A minibinder and its variants against an abasic site processing protein

Our target is the abasic site processing protein from Siphonobacter.

Target sequence: MYIGLGIRKKLKDLQQRFQAPGLTVTAKAFKPTPQVSGTDLPYWPVITAANPTELQLFRWGLLSPDTRPEQVQSTPLRRLHLPTEEVVKRTFSNQPLEQGQRCLVLADCFYIHRHEGKNRVLYQISLRYNQLFALAGIFQIWEQDTQTIPTFSLLTTPANSLLAFLNNKYQRMPVIIDPEAEPLWNSTLPFSDPAIQSLLHPFDPAQLKAERLTHTEQLSLFD

Starting binder sequence: SDEKMDVSKEDYEDMLLDLVEKFKAEAEKVLKAKGYTAKLKKLFKAFLASAKADYDQVLAMIDDPKTTHDDLLEFLYKSKQSFEAQLAAIKAVN

Predicted starting complex, target first:
């Protein structure tokens, strides 16, 4: 499943919206990036519970603590997003939640493909007024010897009516956290807490808009 | 261990297509900027042929019941590395 991310707004807009004036050294260099694919393993803005007033850049593609150093570029390609249902079943939770923590992953749009016959059509999804929002994430800091890679994955949920139509092959969407609930998601409550679990629902489709951008015909892609 | 998969084997088809679309677009930008020389066209055509071969191979691997998710992940990563090397060769043309 493809999910792209975008931030078209400036770093100062992120700091103001999320009440996060602090920047790590790497975060100071962040520039508006309208579209990224997770397959690039990009470093991306996040906010953690431990540093709630600080923007950090974490690499997209979750690394388990036992990932061997030679696998740190390959294994994250299948860990760009995680279904909430599987994380809730505790098989994944015992490792990421015991050592990894929840984070807010910042964006002002995300991208999916709609499958239309032989075409893959790119759609940009944003809030109605192009506001910044936060996605539910799980992070893990992978550390061996002198190498440290802070990583995250996006949580997904069954799609709302809009995304069920748009992401028609997979019928899933990222979890958008309501702005008033962002402190609760980034709280110290355990993932198993009903208050946290209640946040893992599909976002209201009435508050979203979609823009059709491009399509790719599979046969013409190789021409 | 992270052996439990959150993706289907068919997800790897879309991941490969996403890589091909990205690297094709980047290569096309270089060709447009450098004027579509015969050498650049030849390298671009070789990239497209390589991408088609990898796409056909990933489809064959998905259909093979002996193929594991780790096999598909390794193949996807090798394809990504191959596309990176080919893009670098295109960018290096004067």
């Amino acid at each position: 499943m493809y999910i792209g991310l975008g931030i078209r707004k400036k770093l100062k807009d992120l700091q103001q919206r999320f009440q996060a004036p602090g920047l790590t050294v790497t975060a100071k260099a962040f520039k508006p990036t309208p579209q990224v694919s997770g397959t690039d393993l990009p470093y991306w803005p996040v906010i953690t519970a431990a540093n709630p007033t600080e923007l950090q850049l974490f690499r997209w593609g979750l690394l388990s603590p036992d990932t061997r150093p030679e696998q740190v570029q390959s294994t994250p390609l299948r860990r760009l997003h995680l279904p909430t249902e599987e994380v809730v079943k505790r098989t994944f939770s015992n490792q990421p939640l015991e050592q990894g923590q929840r984070c807010l992953v910042l964006a002002d749009c995300f991208y999916i493909h709609r499958h239309e016959g032989k075409n893959r059509v790119l759609y940009q999804i944003s809030l109605r007024y192009n506001q910044l929002f936060a996605l539910a994430g799980i992070f893990q800091i992978w550390e061996q010897d002198t190498q440290t890679i802070p990583t995250f994955s996006l949580l997904t949920t069954p799609a709302n009516s809009l995304l069920a139509f748009l992401n028609n092959k997979y019928q899933r969407m990222p979890v958008i956290i309501d702005p008033e609930a962002e402190p609760l998601w980034n709280s110290t409550l355990p993932f198993s807490d009903p208050a946290i679990q209640s946040l893992l629902h599909p976002f209201d489709p009435a508050q979203l808009k979609a823009e059709r951008l491009t399509h790719t015909e599979q046969l013409s892609l190789f021409d | 261990s992270d052996e439990k998969m959150d993706v289907s084997k068919e997800d790897y088809e879309d991941m490969l297509l996403d890589l091909v679309e990205k690297f094709k677009a980047e290569a096309e930008k270089v060709l447009k900027a450098k004027g579509y020389t015969a050498k650049l066209k030849k390298l671009f055509k070789a990239f497209l042929a390589s991408a088609k071969a990898d796409y056909d191979q990933v489809l064959a691997m998905i259909d093979d019941p002996k193929t594991t998710h780790d096999d598909l992940l390794e193949f996807l990563y090798k394809s990504k590395q191959s596309f990176e090397a080919q893009l670098a060769a295109i960018k290096a043309v004067n």

Every structure and binding outcome here is predicted, and none has been measured.

We begin with the starting binder as our template, meaning the best design so far, and make the substitution Y12G. This tyrosine, in the binder's first helix, only grazes the target's R78. Computed binding stays about the same. Glycine makes no lasting contact, and a few packing contacts slip elsewhere, but the ring apparently contributes little. We keep the template.

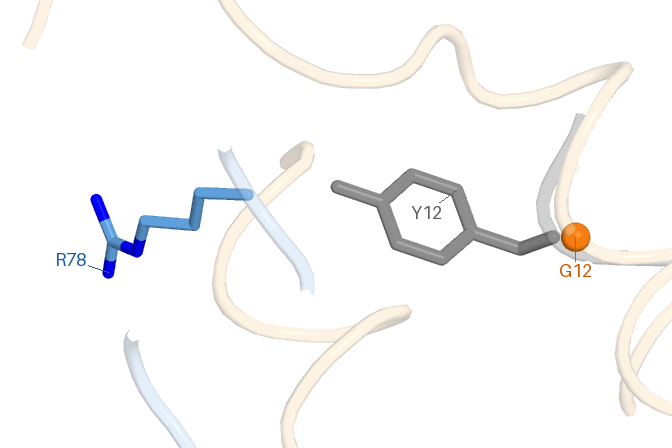
Y12G near target R78, with the old side chain in gray, the new residue in orange and the target in blue. Each close-up shows one of several predicted models, with close polar atoms joined by dashes; the text goes by what most predictions agree on, which may be fewer bonds.

In the second helix, the binder's A51 rests against the target's F222, and the mutant is A51E. Predicted affinity falls. Glutamate still touches F222, but binder L48 loses its hold on target F222 and D223, and binder L19 leaves target T39. A longer, charged side chain probably fits poorly beside that aromatic ring, so alanine stays.

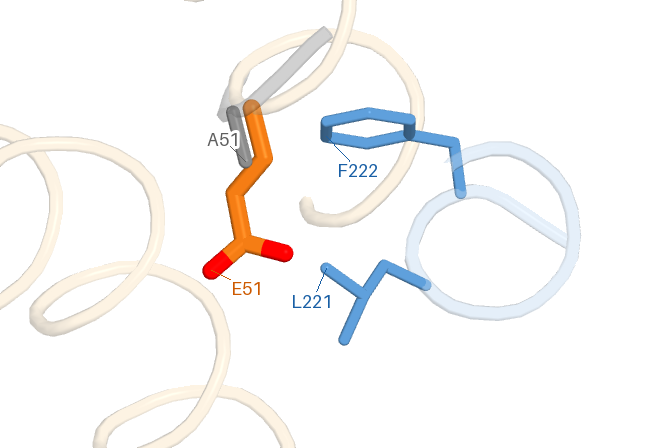
A51E with the target's L221 and F222.

Now to the third helix, where L76I replaces a leucine that lies against the target's L77. Computed binding goes up. Yet the isoleucine has no consistent partner on the target in this model, and binder D14 stops packing against target Y170. Isoleucine branches closer to the backbone and may settle differently, but the contacts don't explain the gain. This mutant becomes the template.

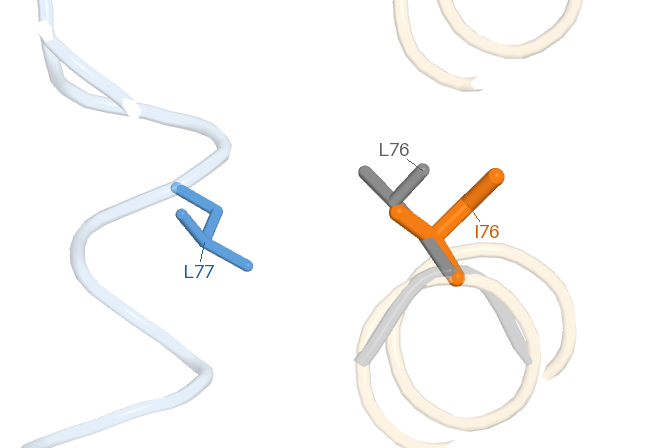
L76I beside the target's L77.

Back in the first helix, D14 forms a salt bridge with the target's K169 and a hydrogen bond with its Y170. What happens with D14W? Predicted affinity falls sharply. Tryptophan leans on target H115 and R120 instead, while binder L17 loses its packing against R120. The likely lesson is that a large ring cannot stand in for a carboxylate among basic residues. We keep D14.

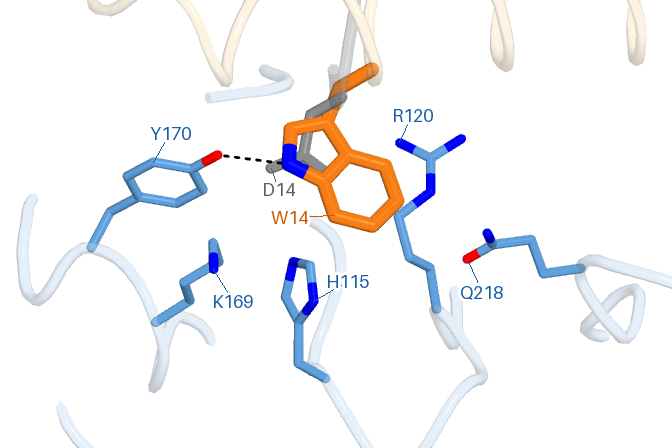
D14W among target H115, R120, K169, Y170 and Q218.

The binder's D70, in the third helix, makes a salt bridge with target R78, and we try D70A. There is little change in computed binding. Alanine no longer engages the target, while binder L73 picks up a contact with target T75. This salt bridge seems dispensable, perhaps because water competes well for both charges. The template is unchanged.

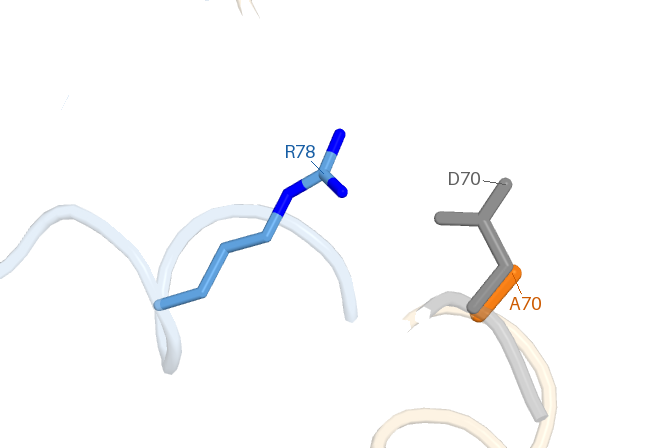
D70A next to the target's R78.

K52L changes a second-helix lysine that lies along the target's F222. Predicted affinity holds roughly steady. Leucine touches the same ring, and binder Y55 gains a hydrogen bond to target Q218. Presumably the lysine's hydrocarbon stem already supplies the nonpolar surface that leucine offers, and we stay with lysine.

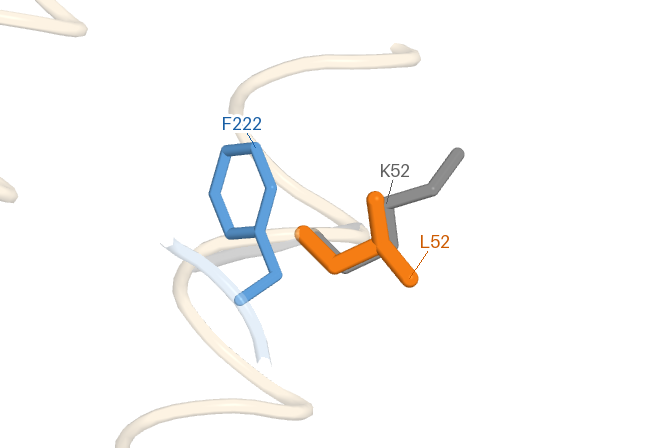
K52L against the target's F222.

In the first helix, K24 hydrogen-bonds to the backbone of target S220 and L221 and also packs against L221. With K24Y, computed binding is much as before. Tyrosine gives up those hydrogen bonds and rests on target T216 and L221, while binder V20, E21 and L48 lose some packing along the target's tail. The ring's contacts may roughly offset the losses. We don't carry it forward.

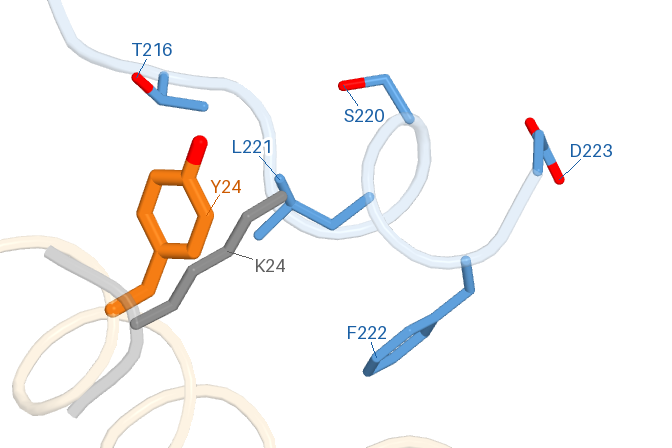
K24Y with target T216 and S220 through D223.

The mutant L17V+L19S alters two first-helix leucines. L17 touches target R120 and makes a backbone hydrogen bond to it, and L19 sits against target T39. Computed binding goes down a long way. Valine contacts target R120 and L221 without the hydrogen bond, serine lets go of T39, and binder M15 parts from target L77. Lost nonpolar packing is a plausible cause, though this mutant alone cannot divide the blame. Neither substitution is kept.

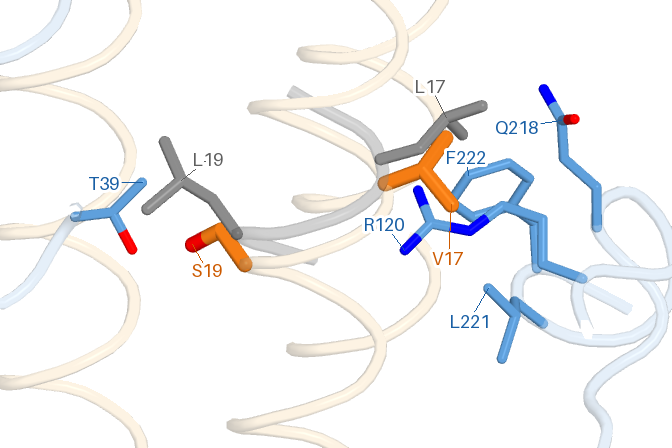
L17V+L19S with target T39, R120, Q218, L221 and F222.

We return to binder D14, the partner of target K169 and Y170, with D14L. The result is a steep fall in predicted affinity. Leucine touches target H115, K169 and Y170, but its side chain can form neither a salt bridge nor a hydrogen bond. Binder D11 also loses its hydrogen bond to the backbone of target M1. Leucine and tryptophan together suggest that this site needs the aspartate's polar chemistry, which we retain.

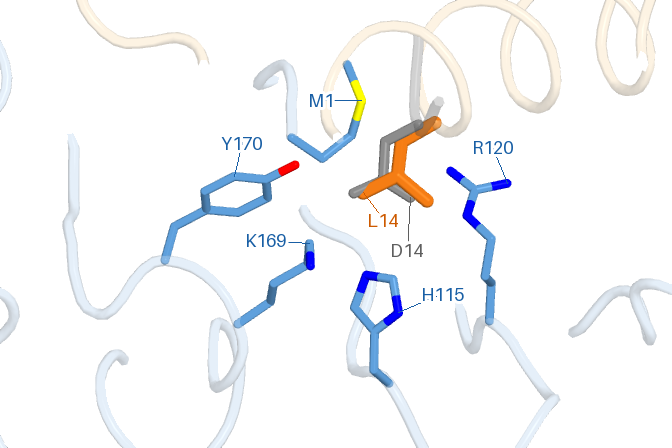
D14L among target M1, H115, R120, K169 and Y170.

Next comes D18Q+Y77W. In the first helix, D18 touches target Y2 and forms a salt bridge with target R120; in the third, Y77 lies against target Q73 and S74. Computed binding drops substantially. Both new residues keep that packing, but the salt bridge is gone, as is a hydrogen bond from binder K80 to the backbone of target T39. The missing charge is a reasonable suspect, although we cannot separate it from the bulkier ring. The template stands.

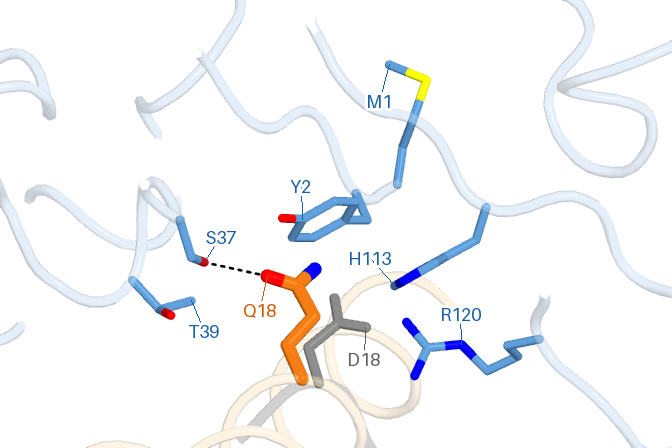
D18Q with target M1, Y2, S37, T39, H113 and R120.

Now take L19S by itself, replacing the leucine that meets target T39. Predicted affinity falls, though less than with L17V+L19S. Serine makes no stable contact, and a new salt bridge from binder K80 to target D40 evidently doesn't compensate. Serine is probably too small and polar here, and the comparison suggests that L17V adds a cost in the double mutant. Leucine remains.

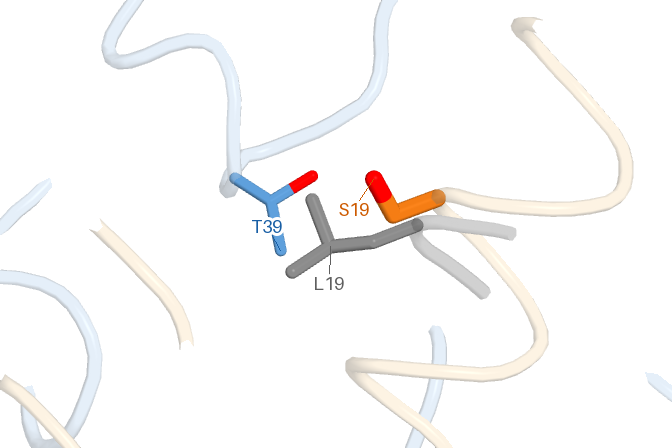
L19S near the target's T39.

L19Y puts an aromatic ring in place of that same leucine beside target T39. Computed binding hardly moves. Tyrosine preserves the packing and hydrogen-bonds to the T39 backbone, while binder K80 loses its own bond to that backbone. Taken with serine, this suggests that the position mainly needs enough bulk to reach T39. We keep the template.

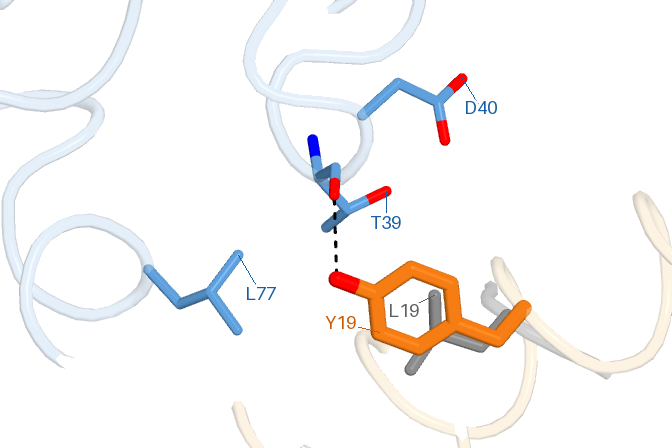
L19Y with target T39, D40 and L77.

In K24R+D63A, we change the lysine that bonds to the backbone of target S220 and L221, along with a second-helix aspartate that has no regular target partner. Predicted affinity rises. Arginine keeps the lysine's contacts and also bonds to the backbone of target D223, while A63 stays off the interface. Elsewhere, binder E21 loses a salt bridge with target R120. Arginine's broad hydrogen-bonding head may suit the target's tail, but neither substitution is tested alone. Both enter the template.

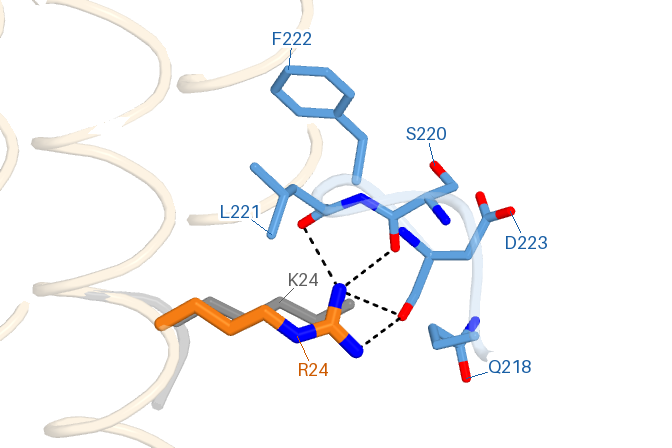
K24R with target Q218 and S220 through D223.

In this template, the third helix's Y77 lies across target Q73, S74 and L77. With Y77D, computed binding goes down markedly. Aspartate holds none of those contacts, and binder L19 slips away from target T39. A short, charged side chain probably cannot cover this helical surface as a ring does. Tyrosine stays.

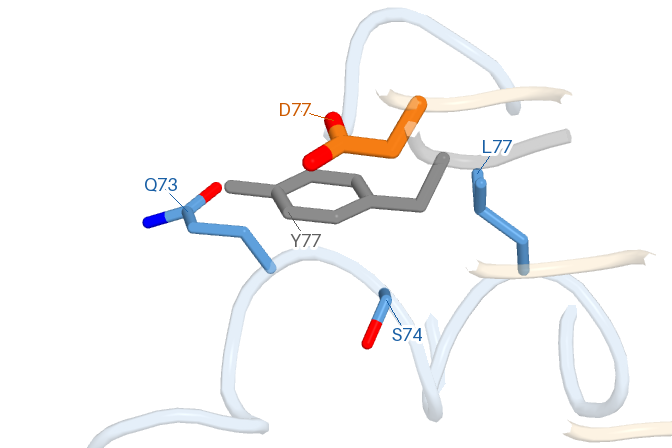
Y77D with target Q73, S74 and L77.

One turn away, binder L73 touches target S74 and R78, and the substitution is L73A. This time predicted affinity rises. Alanine keeps only the contact with R78, but the binder's N-terminal loop gains ground: K4 and M5 meet target E86, and the M5 backbone hydrogen-bonds to target R79. Binder D6 also ceases to sit close to the like charge of E86. The smaller side chain may let the binder settle into a more favorable position. We carry L73A forward.

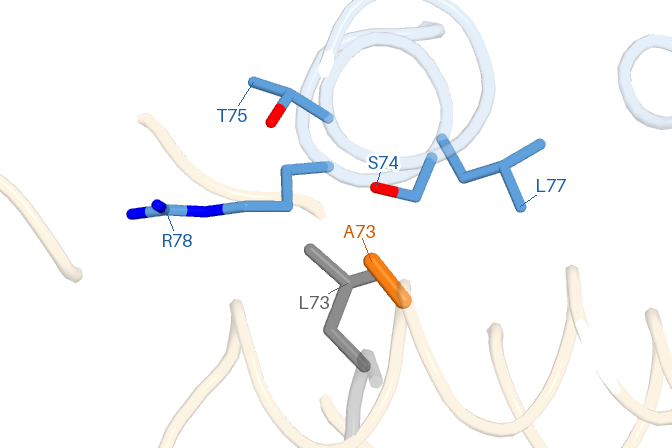
L73A with target S74, T75, L77 and R78.

D70E lengthens the third-helix aspartate that touches target R78 and pairs with its charge. Computed binding is essentially unchanged. Glutamate keeps the salt bridge and adds hydrogen bonds to target S74 and T75. Since alanine also makes little difference, polar contacts here seem to be worth little overall. We keep aspartate.

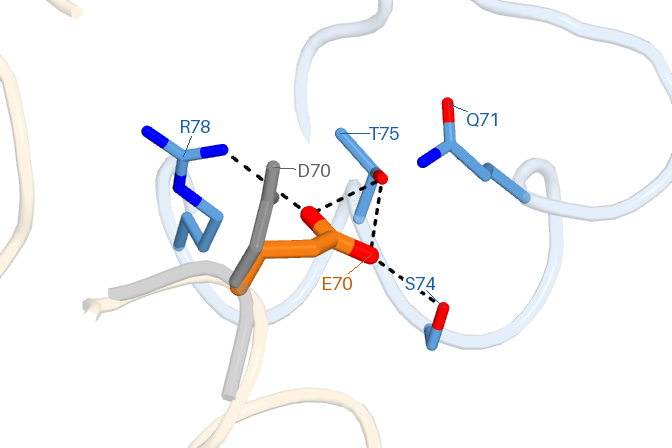
D70E with target Q71, S74, T75 and R78.

Y55F removes the hydroxyl from a second-helix tyrosine that rests against target F222. Predicted affinity stays about level. Phenylalanine makes the same contact, which suggests that the hydroxyl adds little. The template keeps its tyrosine.

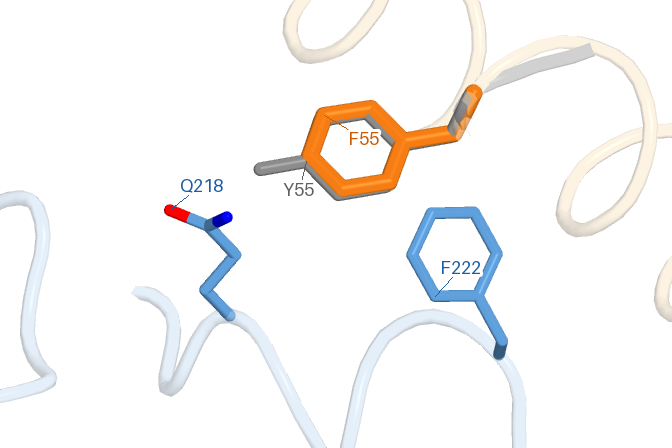
Y55F with target Q218 and F222.

The best design of the series therefore carries K24R+D63A+L73A+I at position 76, the last from L76I. Its computed binding is far above that of the starting binder, and its interface is predicted with confidence.

Final binder sequence: SDEKMDVSKEDYEDMLLDLVEKFRAEAEKVLKAKGYTAKLKKLFKAFLASAKADYDQVLAMIADPKTTHDDLAEFIYKSKQSFEAQLAAIKAVN

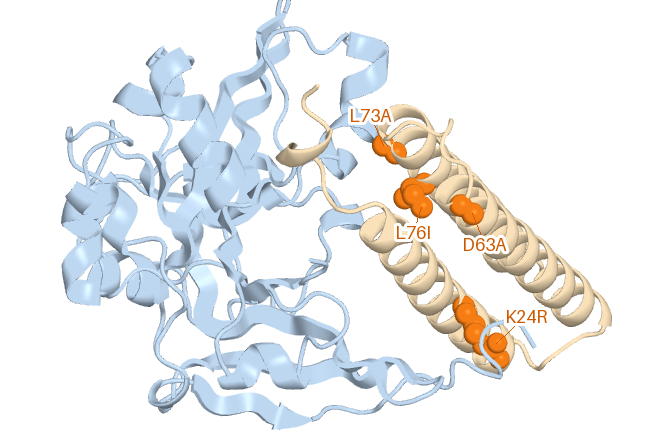
The final complex, with the target in pale blue, the binder in pale orange and the side chains that differ from the start as orange spheres.

So what does this target want from a binder? Along the first helix, the predictions favor acidic residues facing the target's R120, K169 and Y170. The case is clearest for binder D14, while the evidence for D18 comes from a double mutant. They also favor a sizeable side chain, leucine or tyrosine, at binder position 19 against target T39, and probably leucine at 17.

At the target's tail, the models surround F222 with binder V20, L48, A51, K52 and Y55. They favor the small alanine at 51 and accept other nonpolar surfaces at 52 and 55. Arginine at binder position 24 bonds to the tail's backbone and is favored, at least in company with D63A.

On the third helix, the predictions favor alanine at 73, isoleucine at 76, which does touch target L77 in the final model, and tyrosine at 77 against target Q73 and S74. Position 70 is permissive. What they advise against in the binder is a hydrophobic replacement for D14, serine at 19, and a negative charge at 51 or 77.